# Fitting a two-helix minibinder to a PadR domain

The site on this target mixes nonpolar and aromatic side chains with charged and polar ones, on helices and the loops between them. A binder has to cover the oily surface without stranding a charge away from water or a partner. The target is a PadR N-terminal domain-containing transcription regulator from Thermofilaceae, and the binder is a 69-residue minibinder with two helices.

Target sequence: MHMYLTRFARNPLRVLVLTLLRNRPMSGIEIINQVELITGGLWRPSPGSVYPLLRELENEGLIEHTIVNGQKLYSLTDKGLVEVEECGLGIKPATIEDVIRVIEGYVDFLKDYVAQNKLNKEAKEKLMRIMKELENVASNS

Starting binder: ETKIEQLKRAIRIFEKWLDRYEELEREKKESGDDSEESEEAIREMLMYAEVTGILILWMIFQIEEEMKQ

A model of the two together, with the target as the first chain:
Amino acid sequence: MHMYLTRFARNPLRVLVLTLLRNRPMSGIEIINQVELITGGLWRPSPGSVYPLLRELENEGLIEHTIVNGQKLYSLTDKGLVEVEECGLGIKPATIEDVIRVIEGYVDFLKDYVAQNKLNKEAKEKLMRIMKELENVASNS
Amino acid sequence: ETKIEQLKRAIRIFEKWLDRYEELEREKKESGDDSEESEEAIREMLMYAEVTGILILWMIFQIEEEMKQ
Repeated sequence: MHMYLTRFARNPLRVLVLTLLRNRPMSGIEIINQVELITGGLWRPSPGSVYPLLRELENEGLIEHTIVNGQKLYSLTDKGLVEVEECGLGIKPATIEDVIRVIEGYVDFLKDYVAQNKLNKEAKEKLMRIMKELENVASNS
Repeated sequence: ETKIEQLKRAIRIFEKWLDRYEELEREKKESGDDSEESEEAIREMLMYAEVTGILILWMIFQIEEEMKQ
């Protein structure tokens, strides 16, 4: 049922790296800095997570590198491009409808959960704040 | 900072990149600018939104896992 979300949640950095490299080639340091910049500092992946992942992706034939000024510059292979496009239901945020569809799915899950379970006070407060922020997003368009 | 506060920031950042993307698309349409620089700028803002959207989905998934246990 939740195979996209389970795979996504187990390796979100994998999806992000492929998404960044689809836009242009990057070094490992550049990938780290771009994720931090784009997310406003919410996420700065460590070199200890990024470099082993890059090695893994290269071993899988999804990315390749060239040497520029003594540094590896990574880019997608044809296989890597197919991979990011096939996993693209959660990778194409350009389609706001896809993001909304995923959010709707989680709302349906929460409705079913609450019908069978009680939320503690902290969880209720977190949920109410999320709902308010979603209302703000919708009303600003 | 709590996970809810982080999610709120991620949503605001995502909205910012989408607004910028829509602005660039509108400017391209109005000016007829088909340059590579204009297309690259639009594609970059789209990628920024894509990256932020992935973070949002991951944060939502983490909240769901906490509610299970």

All structures and binding effects here come from computation, not measurement. Each round mutates the binder and compares the variant with the reference, the best design so far.

## Round 1: I11E, E44Y, F61Y

I11, on the binder's first helix, grazes target L134 and V137. On the second helix, E44 brushes target N23 and F61 rests on target A9. With all three mutations, predicted binding drops sharply.

E11 finds no steady partner, Y44 meets target N23 and hydrogen-bonds to R24, and Y61 stays on target A9. The binder shifts, and its I4 loses target K126, R129 and I130. A charge facing nonpolar surface at position 11 may loosen the first helix, though no mutation is isolated.

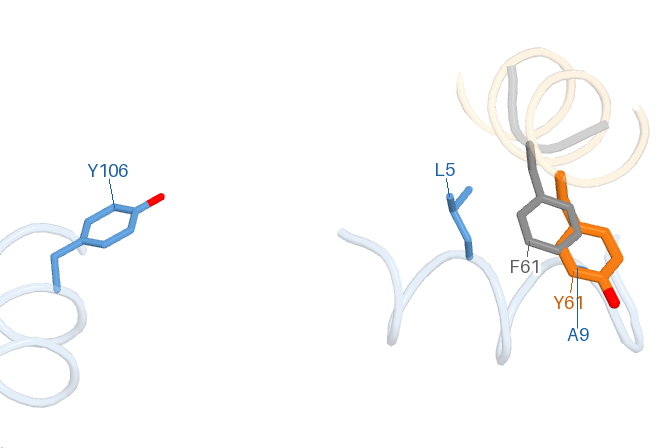
F61Y beside target L5, A9 and Y106, with the old side chain gray, the new one orange and target residues blue. Each close-up shows one of several predicted models, with close polar atoms joined by dashes; some don't hold up in repeat predictions, and the text doesn't count them.

## Round 2: E50D, L57F

Binder E50 forms a salt bridge with target R22 and lies against T19 and I91, while binder L57 touches target F8 and V102. The pair is computed to reduce affinity.

D50 contacts only target L89, and F57 trades target F8 for I91. The binder moves, and its I4 again comes away. Aspartate is one carbon shorter than glutamate, which may make the bridge harder to keep, but the bulkier F57 could also contribute.

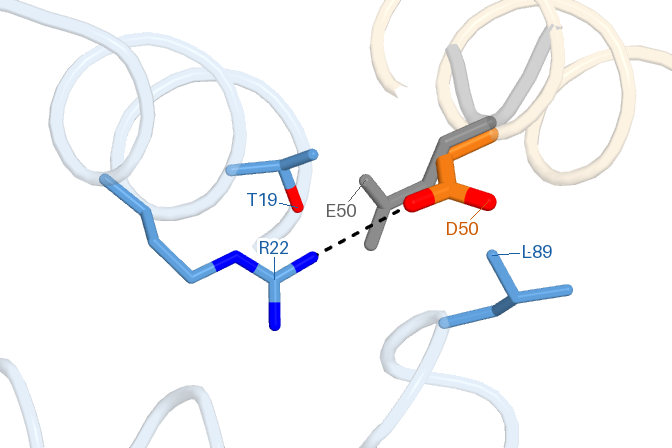
E50D with target T19, R22 and L89, the old binder overlaid on the new pose.

## Round 3: A49V, L55F

Both sites are on the second helix: A49 has no steady partner, and L55 sits against target T39, L42 and W43. In the model, these mutations favor binding, and the variant becomes the reference.

F55 keeps the same partners, and V49 still has none. Binder W58 gains target W43, while binder I4 loses target I130. An aromatic ring plausibly covers this largely nonpolar patch better than leucine, although V49 may share the credit.

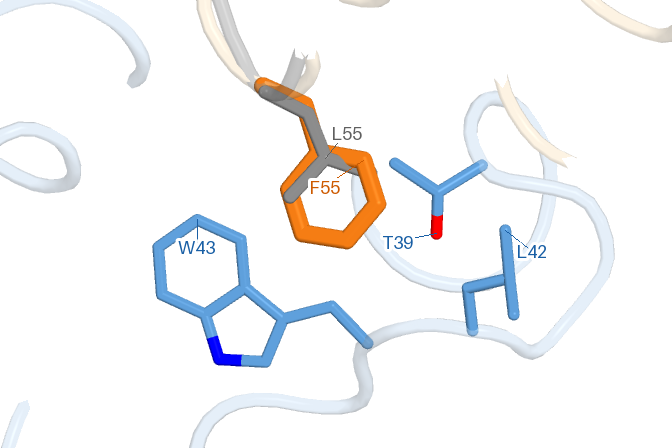
L55F with target T39, L42 and W43, the old binder overlaid on the new pose.

## Round 4: E15M, M47K

Binder E15 makes no lasting contact, whereas M47 lies across target L20, N23 and I38. The variant's predicted affinity sinks far below the reference.

No reliable binding arrangement emerges, so there are no new contacts to read. M47K is the likelier cause, since it puts a positive charge against the target's leucine and isoleucine.

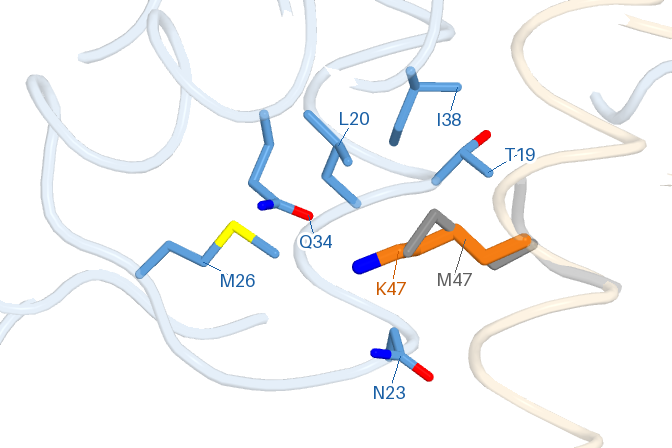
M47K near target L20, N23 and I38, the variant overlaid on the earlier design's pose.

## Round 5: I13M, W17M, Y48L

Binder I13 skims target I38, T39, G40 and L42. Binder W17 hydrogen-bonds to the backbone of target I38, and binder Y48 leans on that same residue. Modelled binding falls steeply with these mutations.

The complex cannot be placed with confidence. Methionine cannot donate tryptophan's hydrogen bond, and leucine offers less surface than tyrosine, so the hold around target I38 probably weakens from both helices at once.

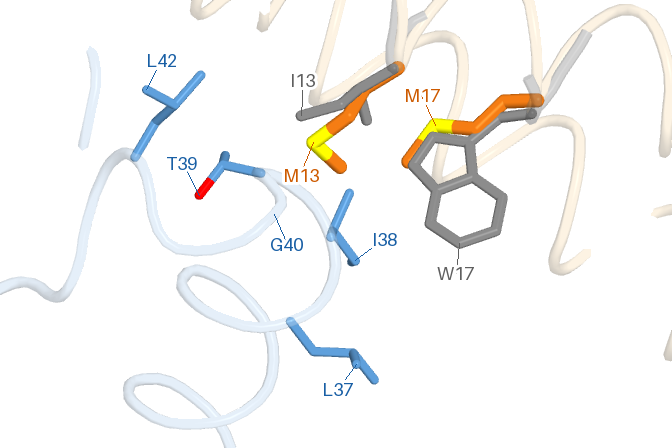
I13M and W17M near target I38, T39, G40 and L42, the variant overlaid on the earlier design's pose.

## Round 6: R9Q, L57H

Binder R9 lies on target L42, and binder L57 now touches target F8, L89 and Y106. The change is predicted to be affinity-neutral, and the reference stands.

Q9 keeps target L42, suggesting that this contact needs no positive charge. H57 retains only target F8, so position 57 seems to tolerate some polarity and lost packing.

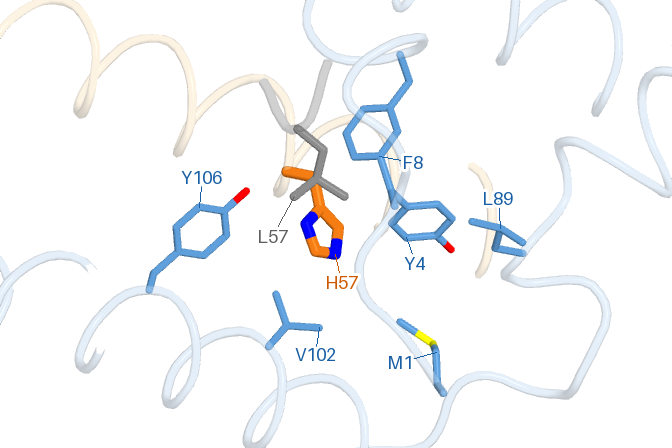
L57H among target F8, L89, V102 and Y106.

## Round 7: Y48S, L57R

Binder Y48 covers target I38, and binder L57 meets target F8, L89 and Y106. Together the mutations disfavor binding in the model.

S48 hardly reaches target I38, and R57 lies along target Y4 and F8. The binder repositions, its E44 gaining a salt bridge to target R24 and its M47 losing target I38. Uncovering I38 is a plausible cost, as is a full charge beside aromatic rings at position 57.

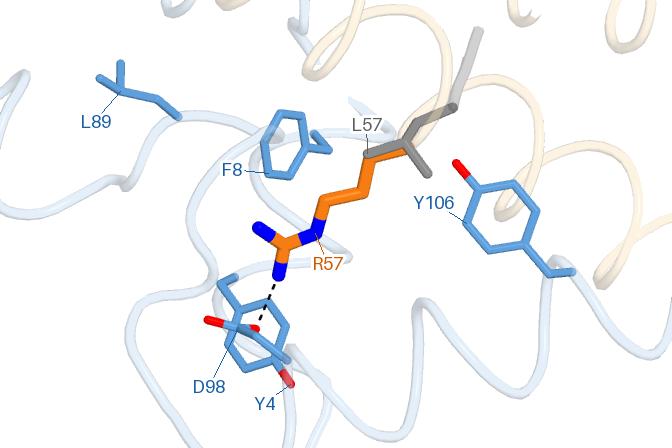
L57R near target Y4, F8, L89 and Y106.

## Round 8: A10I, M47V, E50D

Binder A10 only brushes target L42. Binder M47 spans target L20, N23 and I38, and binder E50 contacts target T19, I91 and R22. Affinity is expected to fall below the reference.

I10 reaches target T39 and L42, and binder T52 gains target I38. However, V47 no longer reaches I38, and D50 loses target T19. D50 keeps the R22 bridge this time, so a broken bridge cannot explain both aspartate results. Lost reach at positions 47 and 50 may matter more.

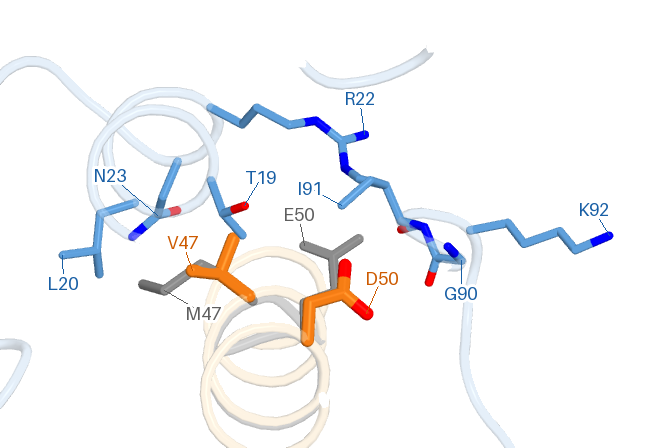
M47V and E50D near target T19, L20, R22 and N23, the old binder overlaid on the new pose.

## Round 9: E44K, V51S, I54F

Binder E44 grazes target N23. Binder V51 nestles against target L16, L20 and I38, and binder I54 against target V15, L16 and L89. With these mutations, binding drops heavily, per the model.

No dependable complex is predicted. Each mutation has a possible liability: serine brings a hydroxyl to an oily patch, phenylalanine may crowd its neighbors, and lysine puts positive charge near target R24.

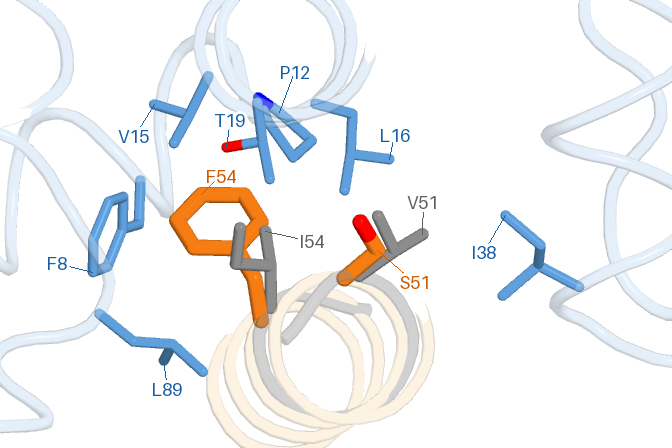
I54F and V51S near target V15, L16, I38 and L89, the variant overlaid on the earlier design's pose.

## Round 10: R12K, W58M

Binder R12 has no steady partner, while W58 contacts target A9, P12 and W43. Computed affinity is essentially unchanged, so neither mutation is kept.

K12 likewise stays clear of the target. M58 keeps target P12 and W43 and exchanges A9 for F8. A flexible nonpolar chain apparently serves here about as well as the large ring.

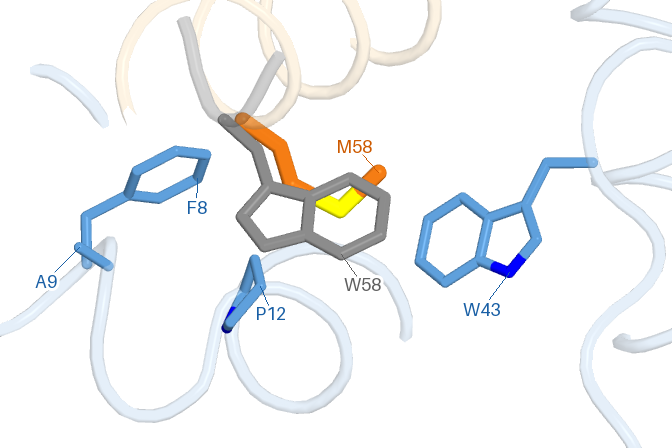
W58M beside target F8, A9, P12 and W43.

## Round 11: E44D, E50V

Binder E44 lightly touches target N23, and binder E50 bridges to target R22 while resting on T19 and I91. These mutations are predicted to disfavor binding.

D44 hydrogen-bonds to target N23, and V50 contacts only target V99. As the binder shifts, its I11 gains target L134 and its F14 gains target I103 and V137. The added packing evidently does not compensate, perhaps because valine has neither glutamate's reach nor its charge.

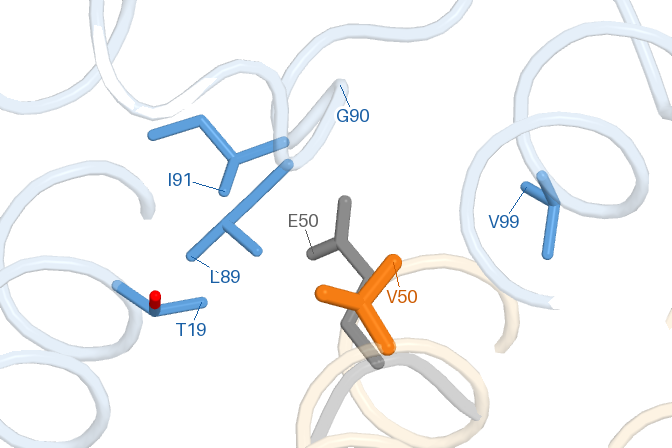
E50V with target T19, L89, I91 and V99, the old binder overlaid on the new pose.

## Round 12: I54V, F61M, I63K

Along the second helix, I54 touches target V15, L16 and L89, F61 touches target M1 and A9, and I63 has no lasting contact. The variant's modelled affinity sinks below the reference.

In a shifted complex, V54 swaps target L89 for I91, M61 meets target L5, F8 and A9, and K63 remains unpaired. Valine may underfill the space at position 54, but the contacts do not settle the cause.

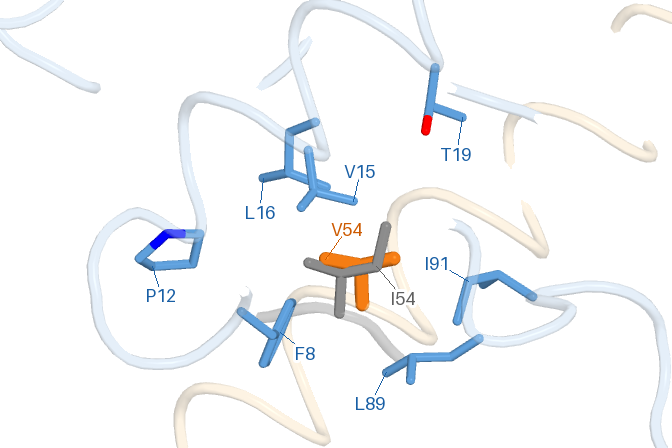
I54V near target V15, L16, L89 and I91.

## Round 13: I13V, F61M

Binder I13 skims the target from I38 to G40 and at L42, and binder F61 lies on target M1 and A9. Predicted binding holds steady, leaving the reference in place.

The binder moves, with V13 on target G40 and M61 on target F8 and A9. Both substitutions preserve nonpolar character. The tolerance of M61 here points to I54V or I63K as the likelier cost in round 12.

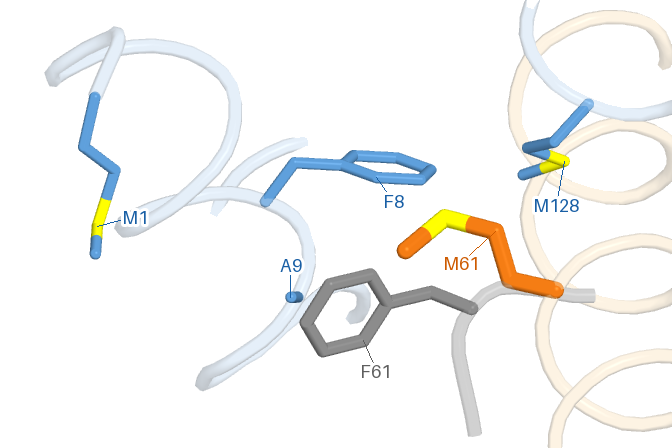
F61M beside target M1, F8 and A9.

## Round 14: I54M, W58M, E64L

Binder I54 contacts target V15, L16 and L89, binder W58 contacts target A9, P12 and W43, and binder E64 just grazes target F109. The combination is computed to enhance affinity and becomes the reference.

M54 keeps its predecessor's partners and adds target F8, T19 and G88. M58 meets target F8, P12 and W43, and L64 settles on target Y113. The binder shifts so that its I4, I11 and F14 gain target I130, L134 and V137, respectively.

Since W58M looked neutral in round 10, the benefit more likely comes from the other mutations or the combination. Methionine may fit a space that suits neither a short branch nor a rigid ring, and leucine matches an aromatic neighbor.

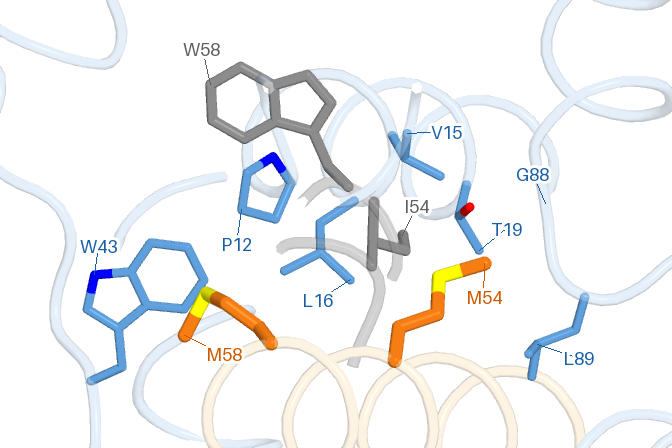
I54M and W58M among target P12, V15, L16, T19, W43 and L89.

## Round 15: K16M, L18Y, F61D

Binder K16 has no steady partner, L18 rests on target I96 and I100, and F61 now rests on target F8 and A9. The model has these mutations disfavoring binding.

M16 makes no lasting contact, and Y18 moves to target T95. D61 keeps target A9 and hydrogen-bonds to Y106. The binder shifts, and its L7, I11 and F14 lose target I130, L134 and V137. The new bond probably cannot repay the lost nonpolar packing, whether Y18 or D61 drives the movement.

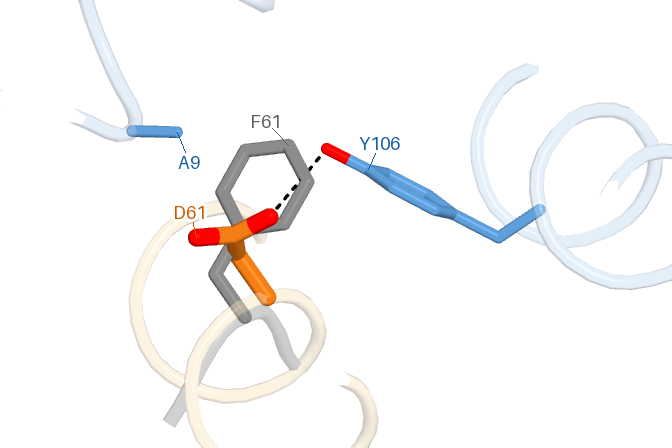
F61D with target A9 and Y106, the old binder overlaid on the new pose.

## Round 16: Q6M, T52V, K68A

Binder Q6 lies on target L42, T52 brushes target I38, and K68 hydrogen-bonds to target Y113. The variant's predicted affinity rises above the reference, which it replaces.

The new side chains make only glancing contacts: M6 with target L42, V52 with I38, and A68 with N117 and L119. Meanwhile binder I13 gains target T39 and L42, and binder W17 gains packing on target I38. The mutated residues' own contacts do not explain the improvement, which may reflect better seating of the first helix.

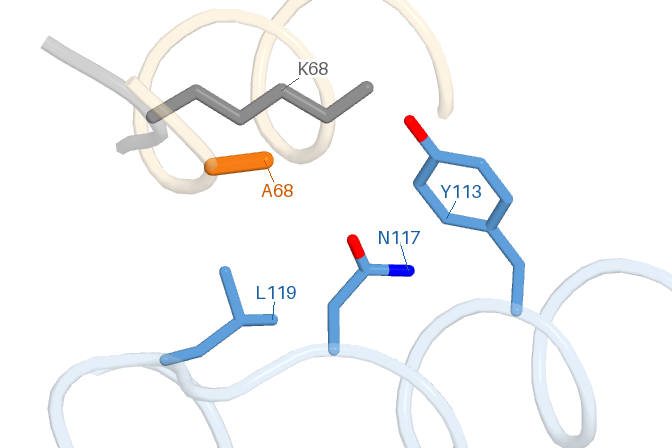
K68A near target Y113, N117 and L119.

## Round 17: I11P, E15G, R43Y

Binder I11 contacts target E133 and L134, E15 contacts target V137, and R43 grazes target N23. With these mutations, computed binding drops sharply.

P11 touches target I130 and E133, G15 scarcely reaches target V137, and Y43 has no steady partner. Binder M6 gains target L42, but binder L7, R9 and M47 lose target I130, L42 and I38, respectively. Proline lacks the backbone NH that a helix needs, and glycine adds flexibility, so the first helix is probably destabilized.

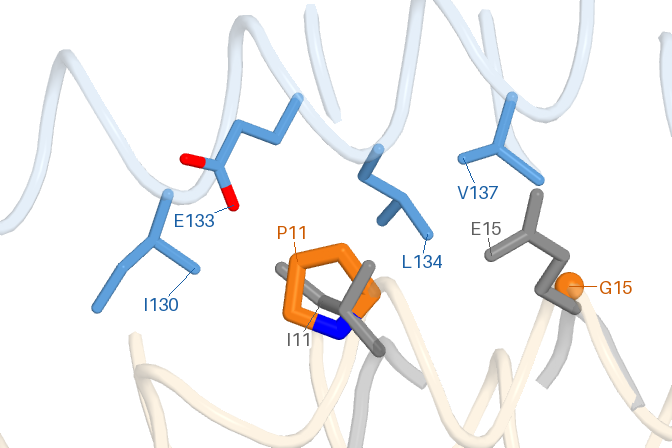
I11P and E15G facing target I130, E133, L134 and V137.

## What the target wants

The best design is the round 16 variant, carrying Q6M, A49V, T52V, I54M, L55F, W58M, E64L and K68A. It is predicted to bind far better than the starting design, and its interface is modelled with confidence.

Final binder: ETKIEMLKRAIRIFEKWLDRYEELEREKKESGDDSEESEEAIREMLMYVEVVGMFILMMIFQILEEMAQ

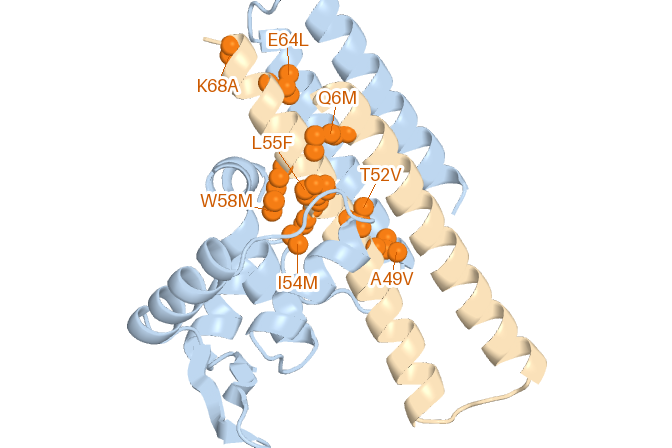
The final complex, with the target pale blue, the binder pale orange and side chains that differ from the start as orange spheres.

The predictions favor a continuous nonpolar face on the binder's second helix, though mutations always came in groups and individual preferences are inferred. Position 47 suits a long, uncharged chain across target L20 and I38, with a compact hydrophobe at 51. Position 54 suits flexible methionine against target V15, L16 and L89, and 55 an aromatic ring against target T39, L42 and W43. Positions 58 and 61 accept either methionine or their original rings, and 64 suits leucine beside target Y113, V114 and L127.

The first helix appears to need an unbroken backbone and nonpolar residues at 11, 14 and 18, facing target L134, V137 and I96. Among the polar contacts, the predictions favor keeping binder E50 paired with target R22, and binder W17 and Y48 around target I38, where they hydrogen-bond to its backbone and to target Q34, respectively.

The changes to avoid are new charges against nonpolar surface, shorter side chains at binder positions 47, 48, 50 and 54, and proline or glycine within the first helix. An extra hydrogen bond or salt bridge is not enough, as several variants gain one and still lose predicted affinity.